Client: How does a binder grip a site made of a strand and a loose stretch of loop, where polar backbone groups lie among greasy and charged side chains? The target is a bacterial RidA family protein.

Target sequence: MKVLPYSPYILKGNILFISGQLGINENNEIVSDDATEQFKQALKNLNNILLSTGFSKEDIVKTTIFITDESYFSQINEEFSKFFDNHKPTRTTIIVKALPKSAKVEIEAIAIK

Starting minibinder, 85 residues: SKFGKEYRLILTFTSGATITAEIRPKDVAAVFRVGDLEVGVPGQRTLEEVEEALRHLYEVAKVKKKEDKEAFERFLKEVLRLVEQ

Computed backbone of the complex, before any changes:
């Protein structure tokens, strides 16, 4: 039996730390070969953690987005804007060589109430 | 109360820290709590995943006392028994 060396989320006081989310379904499978569809699912997975801990997307203050190709940037921006609506959290975007499960996009977040 | 065919099992260590297993129709959520700290492993769907999640939280708890170690093993067995039903 292999125990993961990290936690999916940690809530300490009023600060919620959320581990990087991939565009995976409930069977831990990447939902699509398309980066935009992966990002939409990753945002949905992120939102599920927020709701389960009593937080909302308006509580997010920091995001970090990893993409494997710069060409995804425009669509990632569009979906990011749709998800957060009028809320504008801080963001770092990094272009990386590879992600786990050969994913094309990953997002992590920190939320504060 | 047993409304909705859900189980919530709580292990309390001698330190006062807890591990909760929330057994729901579709999955199990495991949560460790002490003071203002909460560490969670939600959405576990197989016996193997549930065991891994609970053992992860057991390691987070940094249990030292023999009685707490034994209590965890009994708790784990009971959770897995209920999930297997």
């Amino acid at each position: 039996m292999k125990v993961l060396p990290y936690s999916p989320y940690i809530l300490k006081g009023n600060i919620l730390f959320i581990s990087g989310q991939l565009g995976i379904n409930e069977n831990n499978e990447i939902v699509s070969d398309d980066a935009t569809e992966q990002f939409k699912q990753a945002l949905k997975n992120l939102n599920n953690i927020l709701l389960s801990t009593g937080f909302s997307k308006e509580d997010i203050v920091k995001t970090t987005i990893f993409i494997t190709d710069e060409s995804y940037f425009s669509q990632i921006n569009e979906e990011f804007s749709k998800f957060f609506d009028n809320h504008k959290p801080t963001r770092t975007t990094i272009i990386v060589k590879a992600l786990p499960k050969s994913a094309k996009v990953e997002i992590e977040a920190i939320a504060i109430k | 109360s047993k409304f909705g065919k859900e189980y919530r099992l709580i292990l309390t260590f001698t330190s006062g820290a807890t591990i909760t297993a929330e057994i729901r129709p579709k999955d199990v959520a495991a949560v460790f709590r002490v003071g203002d700290l909460e560490v969670g492993v939600p959405g576990q769907r197989t016996l193997e995943e549930v065991e891994e999640a609970l053992r992860h939280l057991y390691e987070v708890a940094k249990v030292k006392k023999k009685e707490d170690k034994e209590a965890f093993e009994r708790f784990l067995k009971e959770v897995l028994r209920l999930v297997e039903q």

Consultant: It has to replace the hydrogen bonds that water supplies while covering nonpolar surface. The starting binder pairs its fourth strand with the target's Tyr9 and Leu11, and lays its first helix against the target's N-terminal loop. Every structure and binding verdict here is predicted, and none is measured. Each step builds on the incumbent, the best design so far.

Client: What comes of D36Y, E38M, G40Y and E51L?

Consultant: They are predicted to weaken binding greatly, leaving no reliable pose. In the incumbent, Asp36 forms a salt bridge with target Lys12, Glu38 and Gly40 hydrogen-bond to target Tyr9, and Glu51 touches target Met1. Losing polar partners while crowding the strand may be responsible.

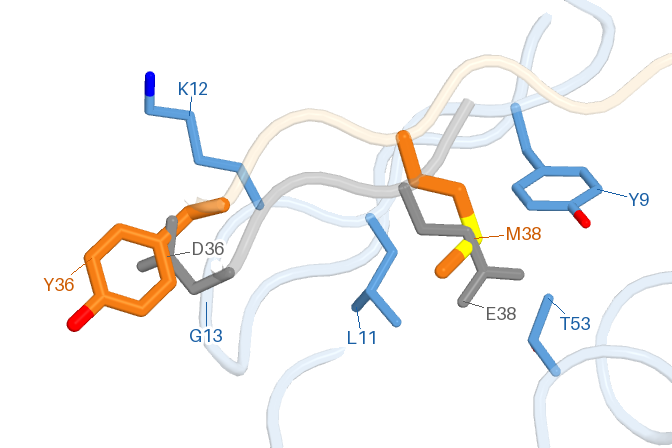
D36Y and E38M near target Tyr9, Leu11 and Lys12, with old side chains gray, new ones orange and target residues blue. Dashes in these pictures mark polar contacts in a single prediction; the discussion ignores those that don't recur across predictions.

Client: What about R45S in a loop and E59R in the helix?

Consultant: The pair is predicted to impair binding severely, and the docking becomes uncertain. Serine cannot keep Arg45's salt bridge to target Glu26, and the other edit reverses a charge beside target Val3. Either could matter.

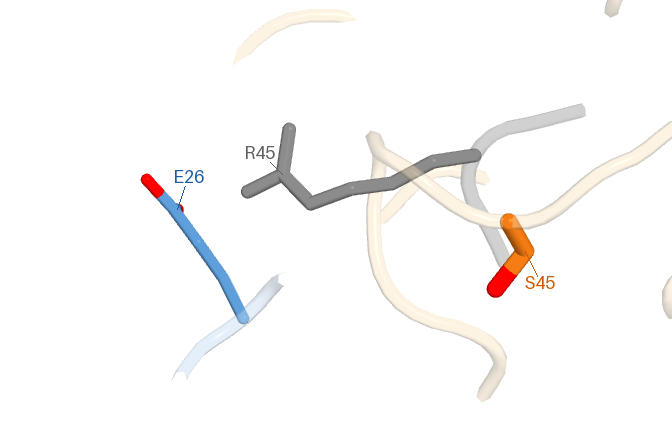
R45S beside target Glu26, overlaid on the incumbent's pose.

Client: And D36I with E59P?

Consultant: These are predicted to destabilize the complex badly, with no dependable arrangement remaining. Isoleucine offers target Lys12 no countercharge, while proline, lacking a backbone NH, may distort the helix near target Val3.

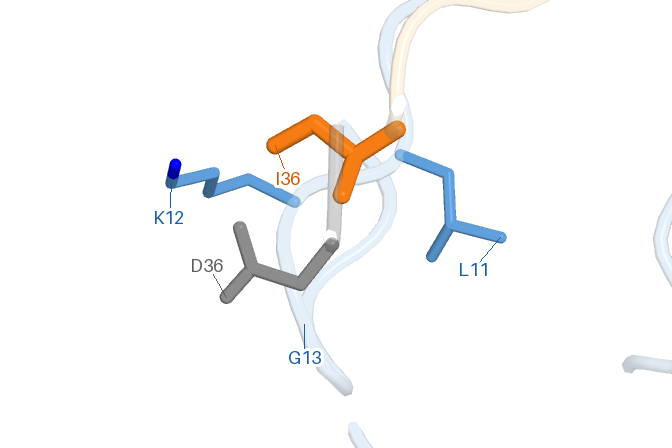
D36I near target Leu11, Lys12 and Gly13, overlaid on the incumbent's pose.

Client: How do G40S, E48L and E59L fare?

Consultant: This variant is predicted to bind far worse and finds no convincing pose. The leucines replace glutamates that touched target Met1 and Val3. Gly40's backbone bonded to target Tyr9, and a side chain there might obstruct that close approach.

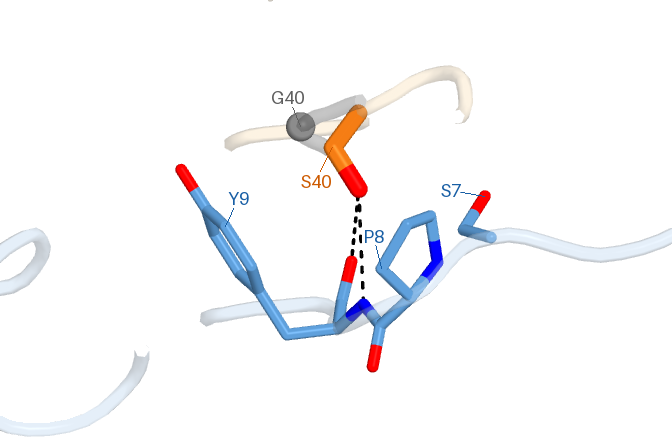
G40S near target Ser7, Pro8 and Tyr9.

Client: Suppose the edits are G40K, E48Y, E51L and H56M?

Consultant: They are predicted to diminish binding drastically, and the binder's placement is unresolved. Besides altering Gly40 and two contacts with target Met1, they remove His56, which hydrogen-bonded to target Ser7 and the Leu4 backbone. Methionine is a poor substitute for that polar ring.

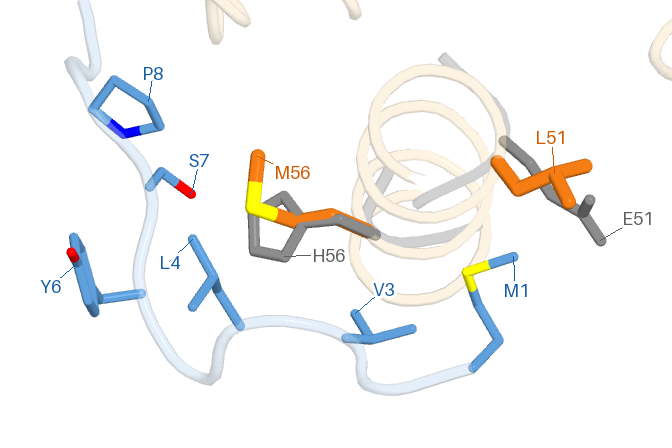
H56M and E51L near target Met1, Leu4 and Ser7, overlaid on the incumbent's pose.

Client: What do E6D and E52Q do?

Consultant: They are predicted to improve binding, and both enter the incumbent. Glu52 rested against target Met1 and Lys2. Gln52 keeps the Met1 contact and hydrogen-bonds to the Lys2 backbone, plausibly because an amide can donate a hydrogen where a carboxylate cannot. Binder position 6, in a loop, makes no lasting contact either way.

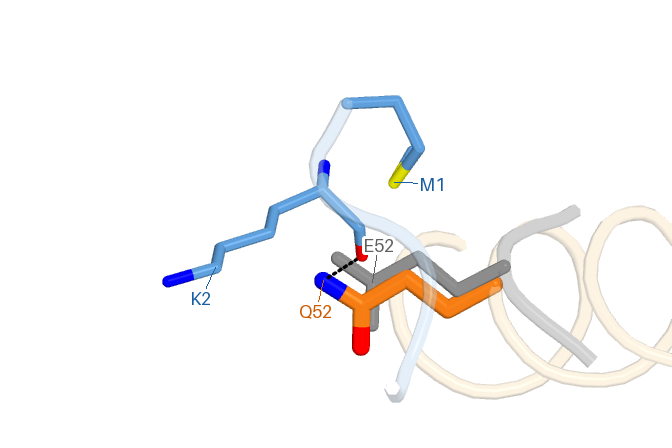
E52Q beside target Met1 and Lys2.

Client: How about V39K and R45V?

Consultant: The combination is predicted to weaken binding. The new side chains still touch target Ile10 and Glu26 respectively, but binder His56 loses its hydrogen bond to target Ser7. A charged lysine may also suit nonpolar Ile10 less well than valine does.

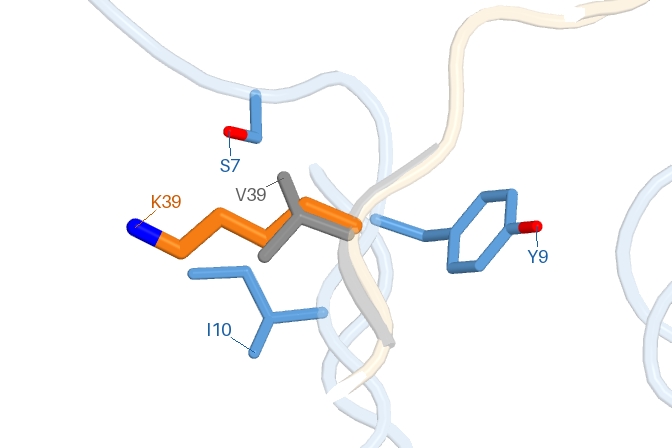
V39K near target Ser7, Tyr9 and Ile10.

Client: Where do G40A, E48T and E51L lead?

Consultant: They are predicted to impair binding heavily, with no trustworthy pose. Glu48 has no stable contact to lose in this incumbent, so suspicion falls on Gly40 against target Tyr9 and Glu51 against target Met1. Even a methyl group may crowd the strand pairing, though this step cannot show that alone.

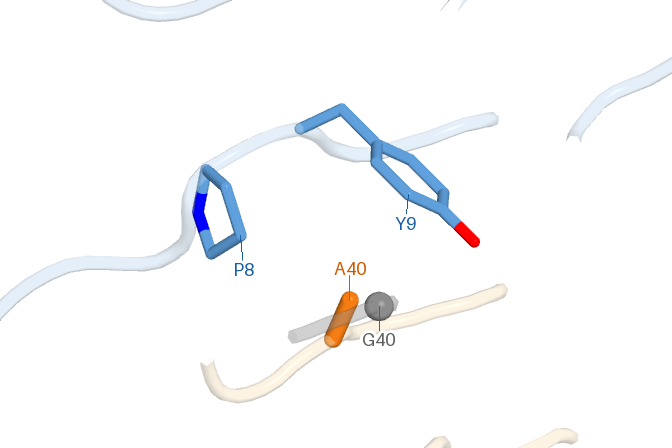
G40A beside target Pro8 and Tyr9.

Client: And Q52F with H56L, both in the helix?

Consultant: The result is predicted to bind much worse, without settling into a credible position. Neither hydrocarbon side chain can reproduce the hydrogen bonds from Gln52 to target Lys2 or from His56 to target Leu4 and Ser7. The loop's polar groups would presumably go unpartnered.

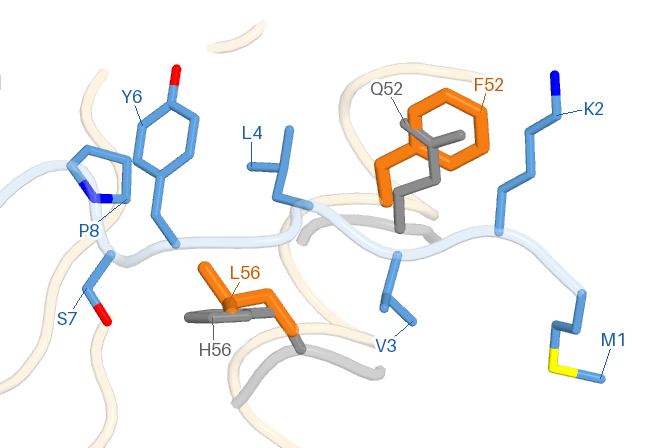
Q52F and H56L along the target loop from Met1 to Pro8.

Client: What happens with I10T, Q44V, R55Y and K64E?

Consultant: Together they are predicted to strengthen binding, so all four carry forward. Only binder position 55 steadily touches the target, at Met1 both before and after, and an aromatic ring may suit that methionine better than arginine. Binder Pro42 also gains contact with target Ile49, while His56 leaves target Val3. No single edit can take the credit.

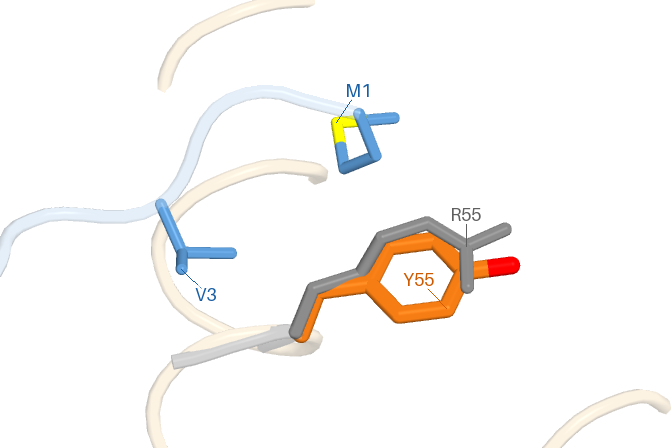
R55Y near target Met1 and Val3.

Client: What of A29N and Q52M?

Consultant: These are predicted to stabilize the complex, and the incumbent takes both. Gln52, by now only touching target Met1, gives way to a methionine lying against target Leu4. Binder His56 also closes on Leu4 while easing off target Ser7, which suggests a small nonpolar cluster. Binder position 29, on the third strand, has no regular contact.

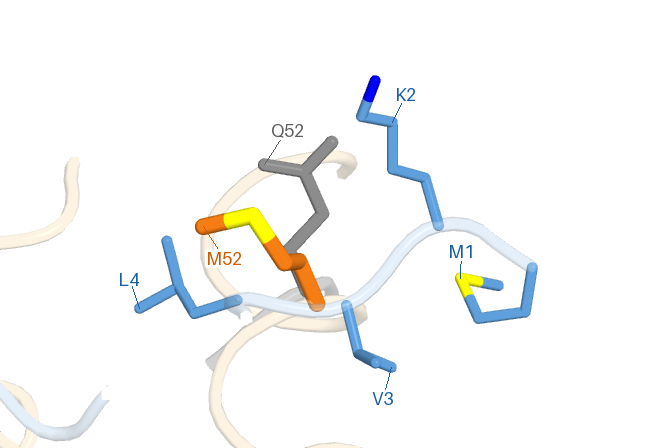
Q52M near target Met1, Lys2, Val3 and Leu4.

Client: How does the design take E38M, E51R and E59P?

Consultant: It is predicted to bind far worse. Met38 keeps the backbone bond to target Leu11 and reaches target Thr53, but loses Glu38's hydrogen bond to target Tyr9. Arg51 lets go of target Met1, and Met52 and His56 stop nestling against target Leu4, perhaps because proline disturbs their helix.

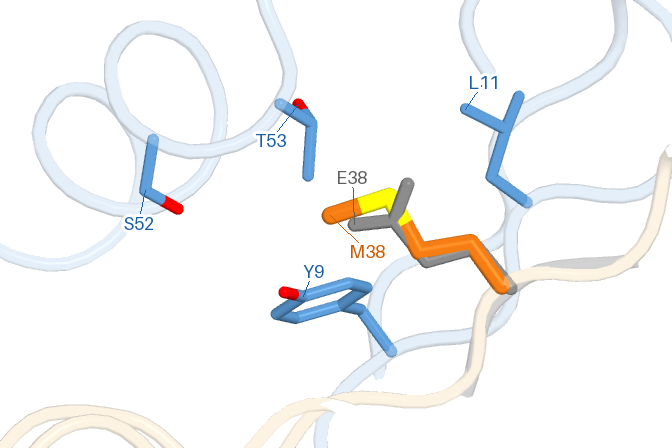
E38M near target Tyr9, Leu11 and Thr53.

Client: And E38V, R45M and M52Y?

Consultant: The set is predicted to diminish binding sharply. Val38 holds target Leu11 but loses Tyr9 altogether, and Met45 cannot make Arg45's hydrogen bond to the target's Glu26 backbone. Tyr52 sits on target Lys2 and Val3 instead of Leu4, and Glu51 parts from target Met1. The lost hydrogen bonds are a plausible cause.

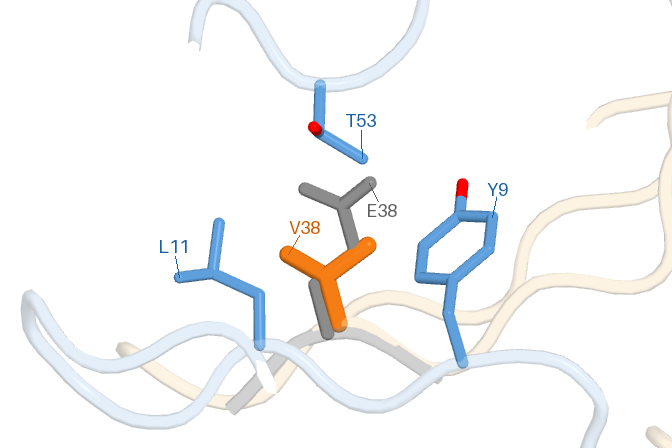
E38V near target Tyr9, Leu11 and Thr53.

Client: What follows from M52E and K62R?

Consultant: They are predicted to leave binding about the same, so the incumbent stays. Glu52 trades target Leu4 for Lys2, His56 shifts from target Leu4 to Val3, and Arg45 loses its bond to the target's Glu26 backbone. Position 62, in a binder loop, stays clear of the target. Methionine therefore seems to be only one workable choice at 52.

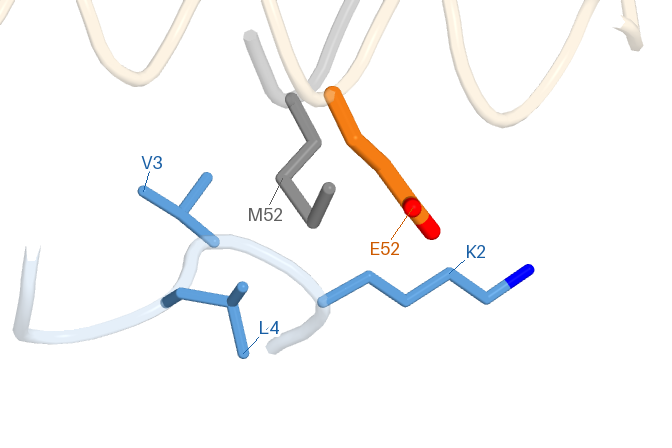
M52E near target Lys2, Val3 and Leu4.

Client: What about V34D, R45N and E49S?

Consultant: They are predicted to boost binding, and all three join the incumbent. Asn45 keeps the hydrogen bond to the target's Glu26 backbone with a shorter side chain, though it gives up Arg45's packing there. Ser49 drops a faint contact with target Asn28, and binder position 34 has no consistent contact. The contacts do not explain the gain.

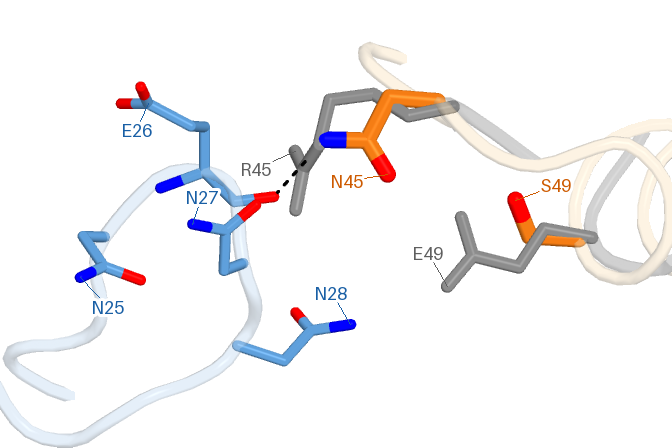
R45N and E49S near target Glu26, Asn27 and Asn28.

Client: How do G40R, P42A, E51D and M52L turn out?

Consultant: They are predicted to destabilize the complex severely, and no clear pose emerges. Gly40 bonded to target Tyr9, Pro42 lay on target Pro8 and Tyr9, and Glu51 and Met52 touched target Met1 and Leu4. Arginine's bulk within the strand pairing is one suspect among several.

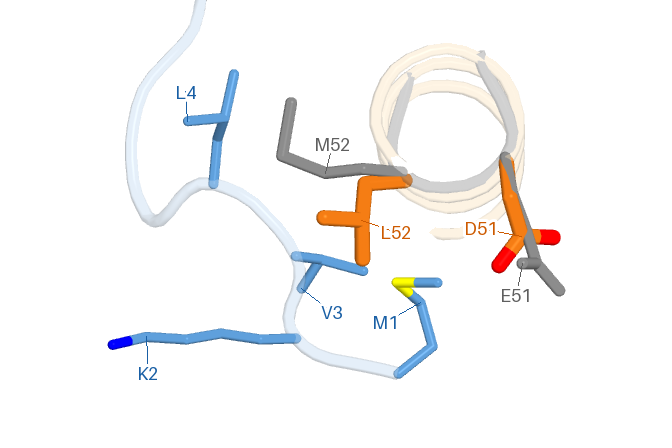
M52L and E51D along target Met1 to Leu4, overlaid on the incumbent's pose.

Client: Which design is best overall?

Consultant: It is the one completed by V34D, R45N and E49S, which also carries E6D, I10T, A29N, Q44V, E52M, R55Y and K64E. It is predicted to bind far better than the start, with a confidently modelled interface.

Final sequence: SKFGKDYRLTLTFTSGATITAEIRPKDVNAVFRDGDLEVGVPGVNTLESVEMALYHLYEVAKVEKKEDKEAFERFLKEVLRLVEQ

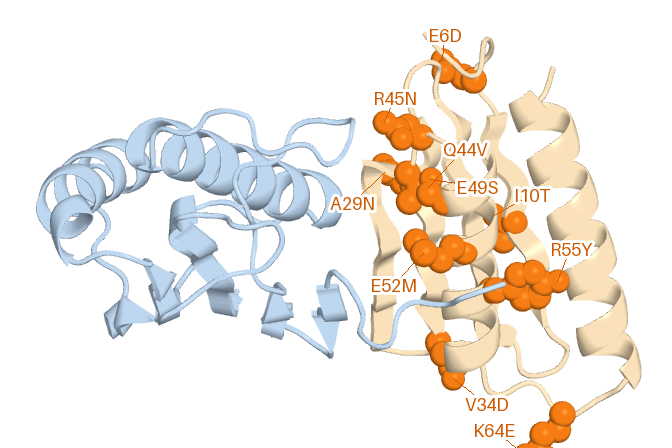
The final complex, with the target pale blue, the binder pale orange and side chains that differ from the start as orange spheres.

Client: So what does this target want from a binder?

Consultant: The predictions favor keeping binder residues 36 to 42 intact. That means Asp36 for target Lys12, Glu38 to hydrogen-bond with target Tyr9, nonpolar Val39 on target Ile10, Gly40 for close backbone pairing, and Val41 and Pro42 over target Pro8. At 45, they favor a donor such as asparagine for the target's Glu26 backbone.

In the helix, they favor His56 bonding to target Leu4 and Ser7, Glu51 and Tyr55 against target Met1, and Glu59 beside target Val3. Position 52 accepts methionine, glutamine or glutamate.

They disfavor any tested side chain at 40, nonpolar replacements for Asp36, Glu38 or His56, aromatics at 52, and replacing Glu51 or Glu59. Because every step combines edits, these preferences are inferred from recurring patterns.